# A nanobody against a bacteriophage protein from Mycobacteriaceae

The target is a bacteriophage protein from Mycobacteriaceae, and the sequence used here may be one domain of it. The site combines strands bearing aromatic and charged side chains with two loops that offer small nonpolar side chains and backbone groups for hydrogen bonding.

Target sequence: MQTPTEFRVWYTHQVPGKAWEQSVPDPATGQAILDAIYSVALFQFENNMIPDYANAGGVTYLDEDGNWYEYDPEDWV

The binder is a nanobody (VHH) of 115 residues, whose framework carries three variable loops, CDR1 to CDR3.

Starting sequence: QLQLVESGGGLVQAGGSMRLSCAASRNISGFYVGWHRQAPGKQRELVAKIRKSETYYADSVKGRFTISRDNTKNTVYLQMNSLKVEDTAVYYCAAFSPPELDDYWGQGTQVTVSS

This is the structural model for those sequences.
């Protein structure tokens, strides 16, 4: 059983490509930040401030084994 | 680490076709993989990407380009049809690794479309 020790949210305006990341205390906080980022990105795209809308983002977690994993809320019910 | 090696570029006449290949040094089945291109004097732009069965294409190439993958060969392809002079660029394969958040880039392959 995996036991998360750290969470982070990530985002990039163009995937594959370099992503921004930030540590968060829990996945819900990461998702709220990501939702806000998506809203801003859509606003920028619709107002011709950025050239495309090919973004991606997610939440990842660090397990006790020292490896990062994608956070999927369906796996944690 | 992951190495990406592009091949298949070259000179082609407008209206022609070309297939680019991106060979990965290891399994990339869970990665975002895609093609960017950079024409002289322009910013690099995303052309197409694939993750699992989901694909994306830039408006400028929709209907003409197809991205696909062969997981048994750790290879991603870009089939480019109905090529235009405007498609002339260096094409880069790139991969992005959630959950590690690492991005990987190939060396680029030149595609030149002559009229």
């Amino acid at each position: 059983m995996q036991t998360p020790t750290e969470f982070r949210v990530w985002y990039t305006h163009q995937v594959p490509g370099k992503a921004w990341e930030q540590s968060v205390p829990d996945p819900a906080t990461g998702q709220a930040i990501l939702d806000a980022i998506y809203s801003v990105a859509l606003f920028q795209f619709e107002n011709n401030m950025i050239p495309d809308y090919a973004n991606a983002g997610g939440v990842t977690y660090l397990d006790e084994d020292g490896n990062w994993y994608e956070y999927d809320p369906e796996d944690w019910v | 680490q992951l190495q990406l090696v592009e091949s298949g570029g070259g000179l082609v006449q407008a209206g022609g076709s070309m297939r680019l290949s991106c060979a990965a040094s290891r399994n990339i089945s869970g990665f975002y993989v895609g093609w960017h291109r950079q024409a002289p004097g322009k910013q690099r732009e995303l052309v197409a990407k694939i993750r699992k069965s989901e694909t994306y294409y830039a408006d400028s190439v929709k209907g003409r380009f197809t991205i696909s993958r062969d997981n048994t060969k750790n290879t991603v392809y870009l089939q480019m049809n109905s090529l235009k002079v405007e498609d002339t660029a260096v094409y880069y394969c790139a991969a992005f690794s959630p959950p590690e958040l690492d991005d990987y880039w190939g060396q680029g392959t030149q595609v030149t479309v002559s009229s």

All structures and binding effects described here come from computation, not from measurement. Residues are numbered sequentially along each chain, without an antibody numbering scheme. Each mutant is built from and compared with the template, meaning the best design so far.

## The target's Pro16 loop and the neighboring strands

The first mutant combines p.Lys49Arg in CDR2 with p.Glu100Pro in CDR3. Binder Lys49 rests against target Val15 and Pro16 and hydrogen-bonds to the backbone of target Ala54, while the backbone of binder Glu100 bonds to target Arg8. In this mutant, the binder's predicted hold on the target is much weaker, and the template stays. No reliable bound structure emerges. Arginine has a bulkier tip, and proline restricts the backbone and lacks an amide hydrogen, so either could be responsible.

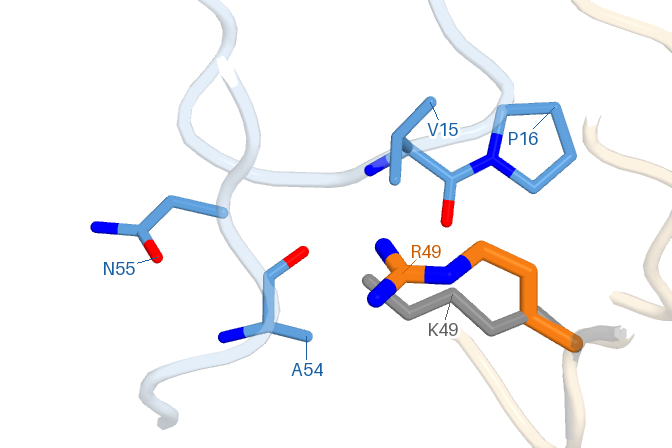
The p.Lys49Arg mutation is laid onto the template's pose beside target Val15, Pro16 and Ala54, with the old side chain gray, the new one orange and target residues blue. The close-ups each come from a single predicted structure, whose polar contacts are dashed; only those that persist from model to model count as bonds in the text.

The mutation p.Leu101Phe changes a CDR3 leucine that lies against target Arg8, Trp10 and Glu21. If the binder undergoes this change, its complex is expected to form far less readily. The phenylalanine's contacts cannot be assigned with confidence. A flat, rigid ring may fit this surface less well than a branched side chain, even though both are hydrophobic.

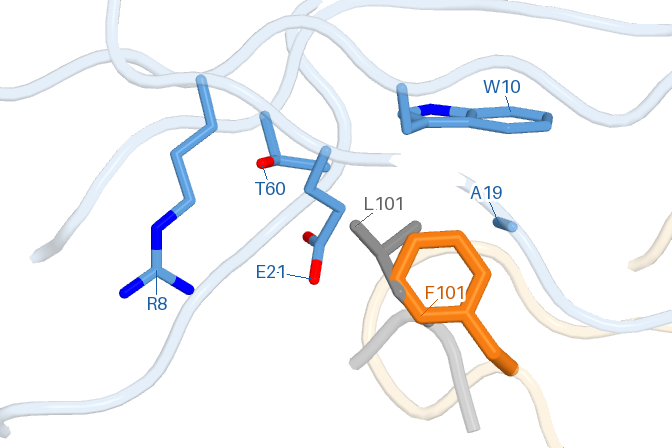
The p.Leu101Phe mutation appears with target Arg8, Trp10 and Glu21.

In CDR1, p.Gly34Ile adds a branched side chain where glycine only grazes target Pro16. The binder carrying it is predicted to underperform the template by a wide margin. Its placement on the target is uncertain, but glycine may leave room that the target loop needs, or allow a backbone shape that isoleucine resists.

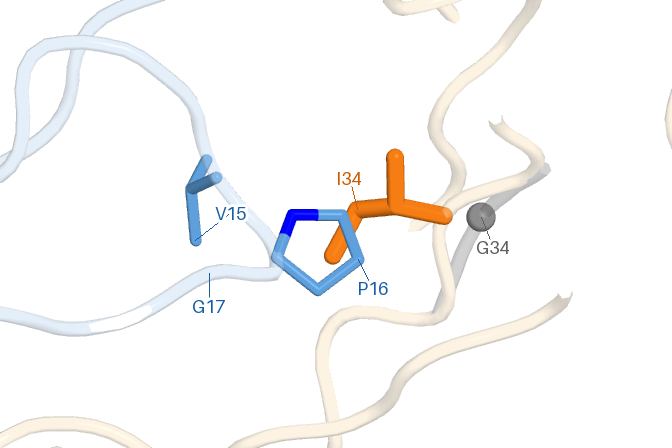
The p.Gly34Ile mutation is laid onto the template's pose near target Val15, Pro16 and Gly17.

Nearby, p.Tyr32Ile replaces a binder tyrosine that leans on target Val15 and Ala56. This is a large loss for predicted binding. There is no dependable model of the new contacts. The tyrosine touches two separate stretches of the target chain, and the shorter isoleucine plausibly cannot span them.

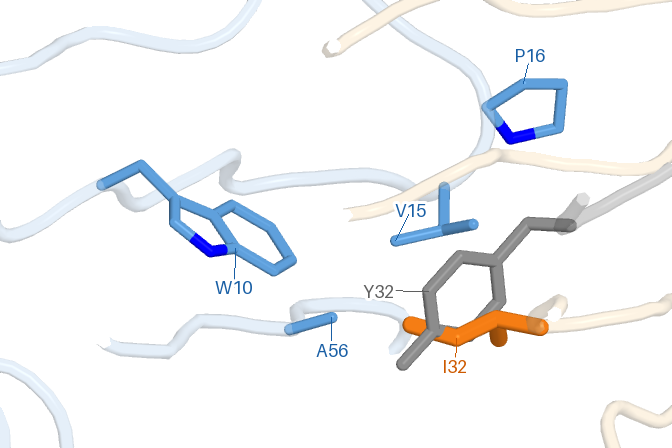
The p.Tyr32Ile mutation is shown among target Trp10, Val15, Pro16 and Ala56.

With p.Leu101Ala, the binder leucine touching target Arg8, Trp10 and Glu21 has its side chain cut to a methyl group. The prediction is that this mutant binds much worse. It settles into no clear position on the target. Alanine probably buries too little surface, and since phenylalanine also fares badly, the position seems to call for a particular size and shape.

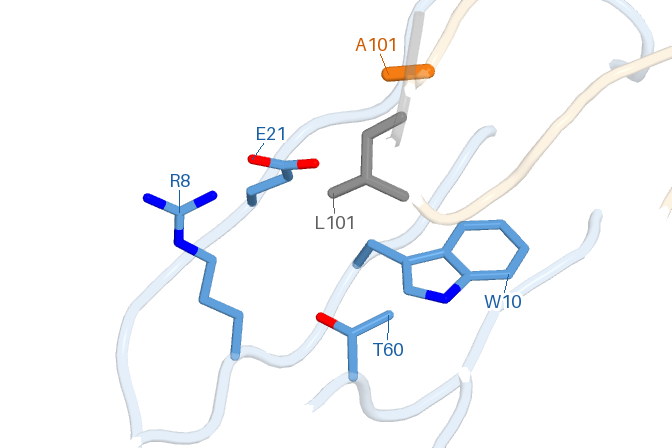
The p.Leu101Ala mutation is drawn beside target Arg8, Trp10 and Glu21.

The pair p.Tyr32Phe and p.Tyr56Phe removes the hydroxyls from two binder rings, the first touching target Val15 and Ala56 and the second, in CDR2, touching target Ala54. Incorporating both is expected to reduce affinity sharply. The bound arrangement is unresolved. Neither hydroxyl shows a hydrogen bond to the target in the template, so the contacts do not explain the loss or say which mutation causes it.

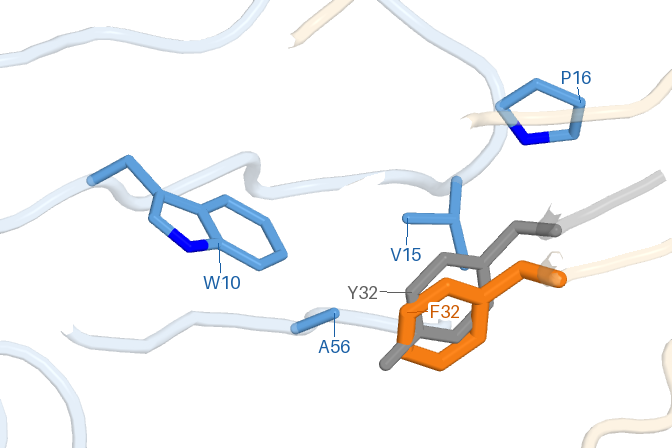
The p.Tyr32Phe mutation appears with target Trp10, Val15, Pro16 and Ala56.

The mutation p.Gly34Arg puts a long, charged side chain at the binder glycine that skims target Pro16. In this mutant, the computed hold on the target is far weaker. No trustworthy contacts are available for the arginine. Because isoleucine and arginine differ so much yet fare alike, lack of space or backbone strain is a likelier cause than charge.

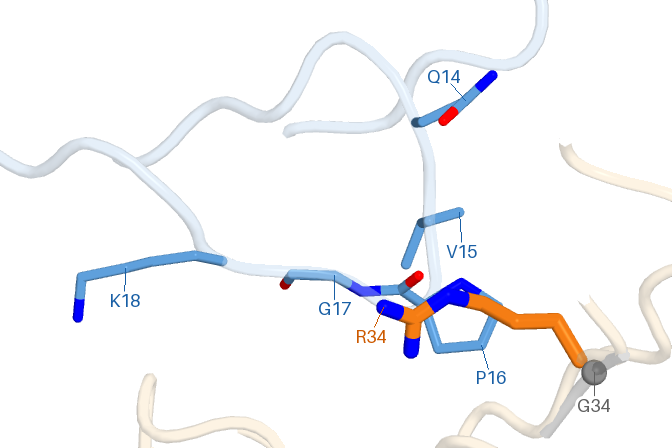
The p.Gly34Arg mutation is overlaid on the template's pose beside target Gln14 through Lys18.

Next, p.Val33Trp enlarges a CDR1 residue in faint contact with target Pro16, while p.Glu100Asp shortens the residue whose backbone bonds to target Arg8. With both changes, the complex is predicted to form much less readily. The binder cannot be placed reliably. Tryptophan might crowd the nanobody's own fold, or aspartate might reshape CDR3, and this mutant cannot separate the two.

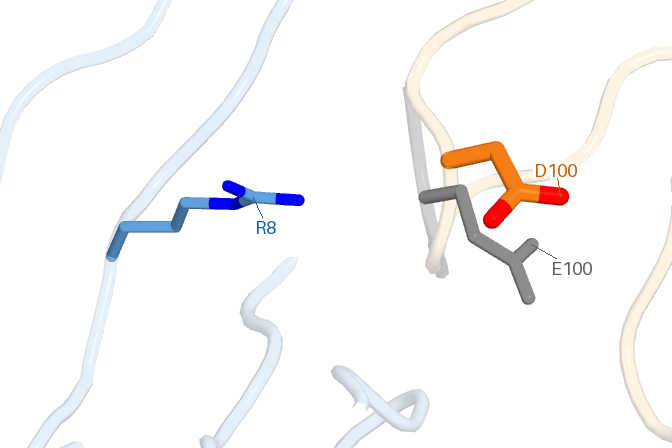
The p.Glu100Asp mutation is shown with target Arg8.

The mutation p.Leu101Trp brings a double ring to the spot where binder leucine meets target Arg8, Trp10 and Glu21. This binder falls far short of the template in modelled binding, so the starting design remains the template. Its new contacts are uncertain. With one smaller and two larger replacements disfavored, leucine appears well matched to the available space.

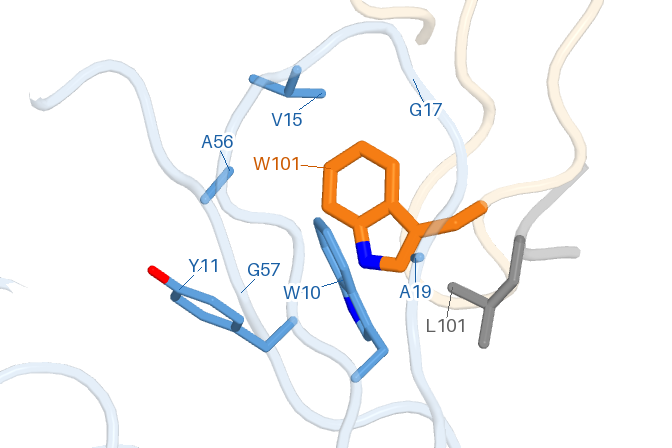
The p.Leu101Trp mutation is laid onto the template's pose near target Trp10, Val15, Ala19 and Ala56.

## The target's Val15 backbone and Trp68 strand

One mutant joins p.Ile28Val with p.Lys49Thr. Binder Ile28, in CDR1, has no lasting target contact, whereas Lys49 touches target Val15 and Pro16 and bonds to the Ala54 backbone. The pair is a gain for predicted binding, and both mutations enter the template.

Binder Val28 likewise makes no steady contact. Thr49 still touches target Val15 and Pro16 but hydrogen-bonds to the backbone of Val15, and binder Tyr32 gains contact with Pro16. Threonine may help by supplying a hydrogen bond without immobilizing a long, charged chain, although this mutant alone cannot assign the credit.

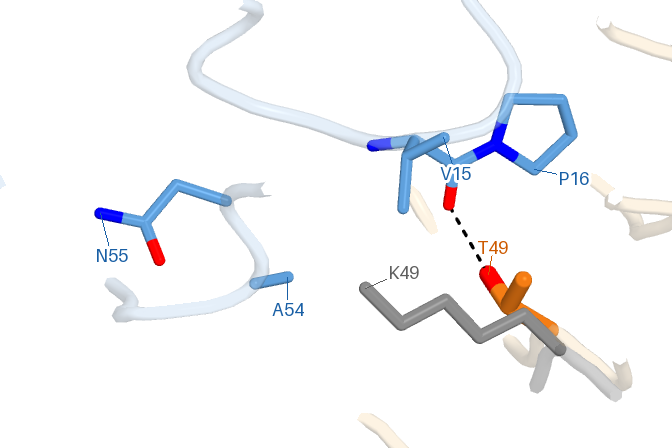
The p.Lys49Thr mutation is drawn with target Val15, Pro16 and Ala54.

In CDR3, p.Pro99Val replaces a proline that lies along target Trp68, Tyr69 and Glu70 and bonds through its backbone to target Arg8. This mutant is computed to bind better, and it becomes the template.

Binder Val99 keeps the Arg8 bond and the Trp68 contact. Binder Pro98 now reaches target Trp10, while binder Tyr32 loses target Pro16 and binder Glu100 loses its bond to Arg8. Removing one of two consecutive prolines may let the loop seat more comfortably. A better prediction evidently need not come with more contacts.

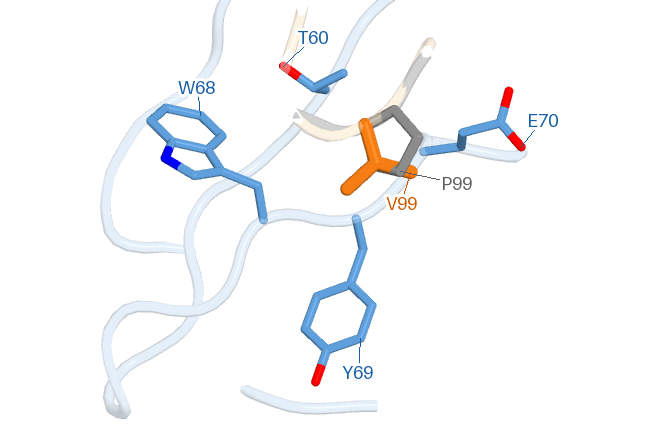
The p.Pro99Val mutation appears beside target Trp68, Tyr69 and Glu70.

## The binder loops around target Val15 and Pro16

The mutations p.Thr49Leu and p.Ala95Leu come together. Binder Thr49 bonds to the target Val15 backbone and touches Val15 and Pro16, while Ala95 in CDR3 only brushes Pro16. Incorporating both is predicted to reduce affinity greatly, and neither is kept.

Leu49 touches only Val15, and Leu95 has no steady target contact. Binder His36 trades its hydrogen bond to the Pro16 backbone for simple contact, and binder Asp103 loses target Lys18. Binder Tyr32 and Val99 gain target Trp10 and Tyr69, respectively. Losing hydrogen bonds to the loop is a plausible cause, though either leucine could contribute.

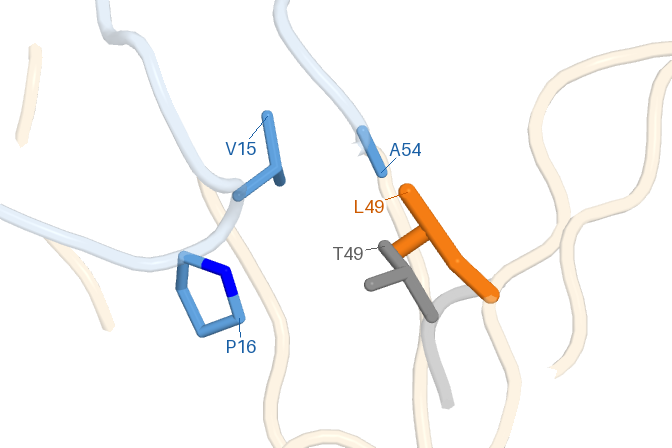
The p.Thr49Leu mutation is shown with target Val15, Pro16 and Ala54.

The mutation p.Phe96Trp enlarges a CDR3 ring nestled among target Trp10, Val15, Pro16 and Ala19. Here the binder's predicted hold is much weaker, and the template stands. No convincing bound structure results. Phenylalanine probably fills this nonpolar recess already, leaving little room for tryptophan.

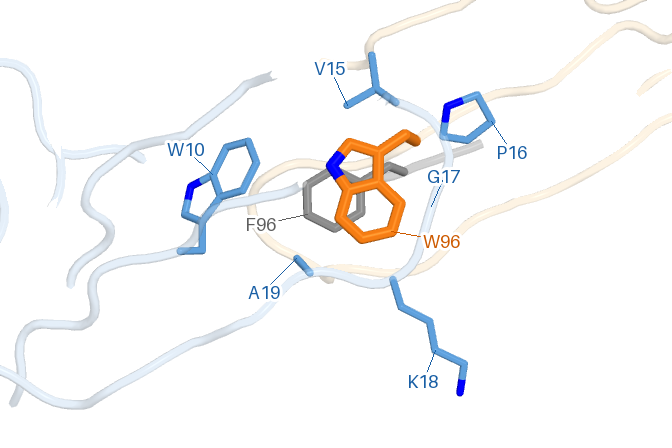
The p.Phe96Trp mutation is drawn among target Trp10, Val15, Pro16 and Ala19.

With p.Thr49Lys, the original lysine replaces the binder threonine that contacts target Pro16 and bonds to the Val15 backbone. After this reversal, the complex is expected to form far less readily, so threonine stays. Lys49 touches Val15 and Pro16 but again bonds to the target Ala54 backbone, and binder Val99 picks up target Tyr69. This mutant isolates position 49 and supports the inference that a short side chain bonding to Val15 suits it best.

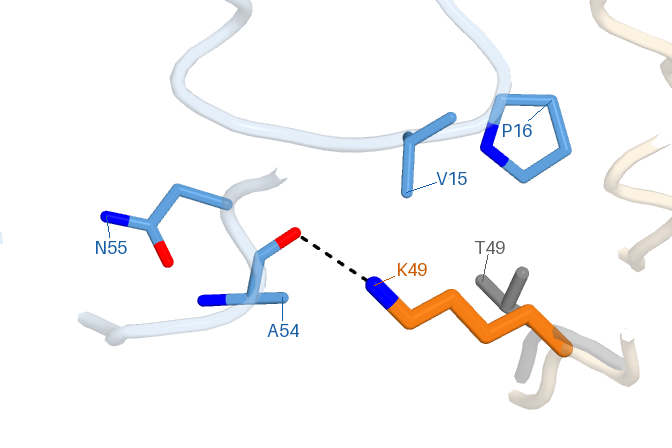
The p.Thr49Lys mutation appears beside target Val15, Pro16 and Ala54.

The mutation p.Ser97Asp adds a negative charge at a CDR3 position with no persistent target contact. The binder carrying it outperforms the template in predicted binding and takes its place. Asp97 has no steady target partner either, so the contacts do not explain the gain. Aspartate often stabilizes turns, but such a role here is conjecture.

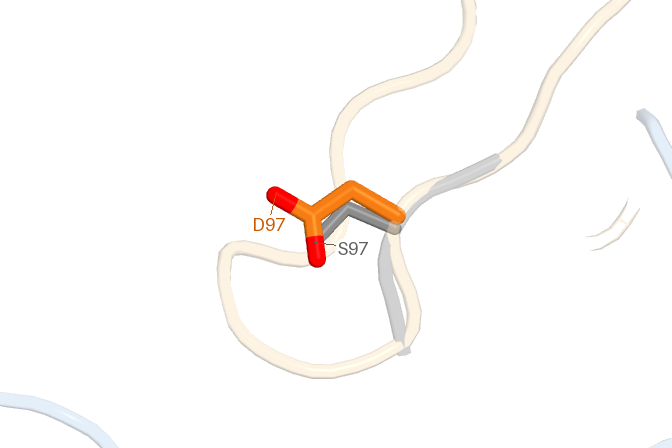
The p.Ser97Asp mutation is shown with no target residue close enough to draw.

In CDR1, p.Tyr32Phe and p.Val33Trp alter the ring that meets target Val15 and Ala56 and its neighbor, which scarcely reaches target Pro16. Together they are a large loss for computed binding and are not carried forward.

Both new residues keep their predecessors' contacts. Elsewhere, binder Thr49 loses its Val15 hydrogen bond and Pro16 contact, and binder Arg51 loses its salt bridge to target Glu70. Binder Tyr56 and Val99 gain target Asp52 and Tyr69, respectively. This suggests a shift in how the binder sits, but neither mutation is ever tested alone.

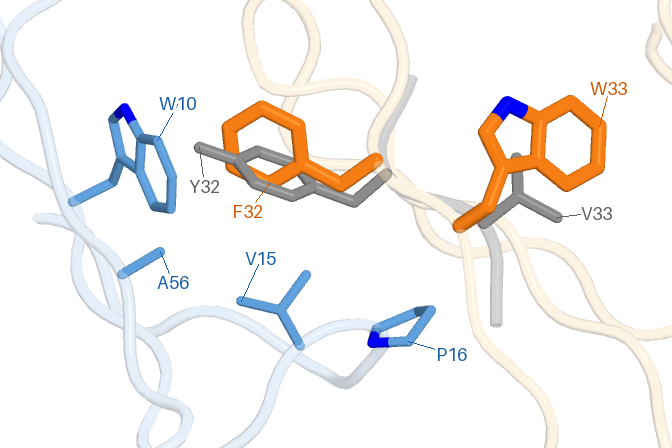
The p.Tyr32Phe and p.Val33Trp mutations appear with target Trp10, Val15, Pro16 and Ala56.

## The whole interface

The best design carries p.Ile28Val, p.Lys49Thr, p.Ser97Asp and p.Pro99Val. It is predicted to bind far better than the starting nanobody, and its interface is modelled with confidence.

Final sequence: QLQLVESGGGLVQAGGSMRLSCAASRNVSGFYVGWHRQAPGKQRELVATIRKSETYYADSVKGRFTISRDNTKNTVYLQMNSLKVEDTAVYYCAAFDPVELDDYWGQGTQVTVSS

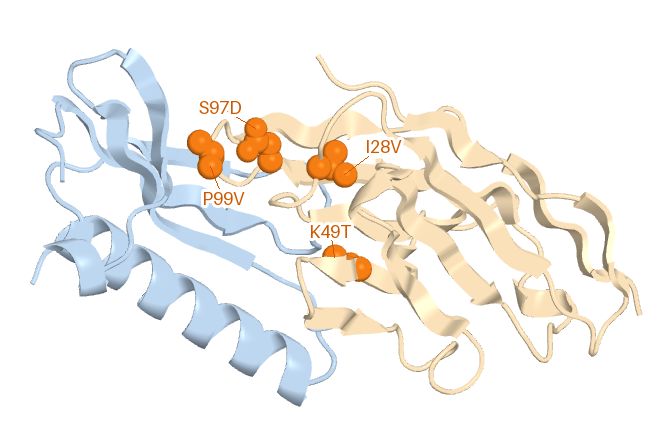
The final complex has the target in pale blue and the binder in pale orange, with side chains that differ from the start as orange spheres.

The predictions favor a binder that holds the target's Val15 and Pro16 by both backbone and side chains. Binder Thr49 and His36 supply the hydrogen bonds, while aromatic Tyr32 and Phe96 and small Ala94 supply nonpolar contact. On the target's strands, they favor medium aliphatic side chains: binder Leu101 against Arg8, Trp10 and Glu21, and binder Val99, which in the final model bonds to Arg8 and touches Trp68 and Glu70. Binder Asp97 is preferred despite having no steady contact. The salt bridge from binder Arg51 to target Glu70 is present but, like the His36 and Ala94 contacts, is never tested directly.

The predictions disfavor bulk in place of binder Gly34, isoleucine at 32, lysine at 49, tryptophan at 96, and alanine or a large aromatic ring at 101. Phenylalanine at 32 or 56, tryptophan at 33, arginine or leucine at 49, leucine at 95, and proline or aspartate at 100 also deserve caution, though the evidence against them comes only from paired mutations.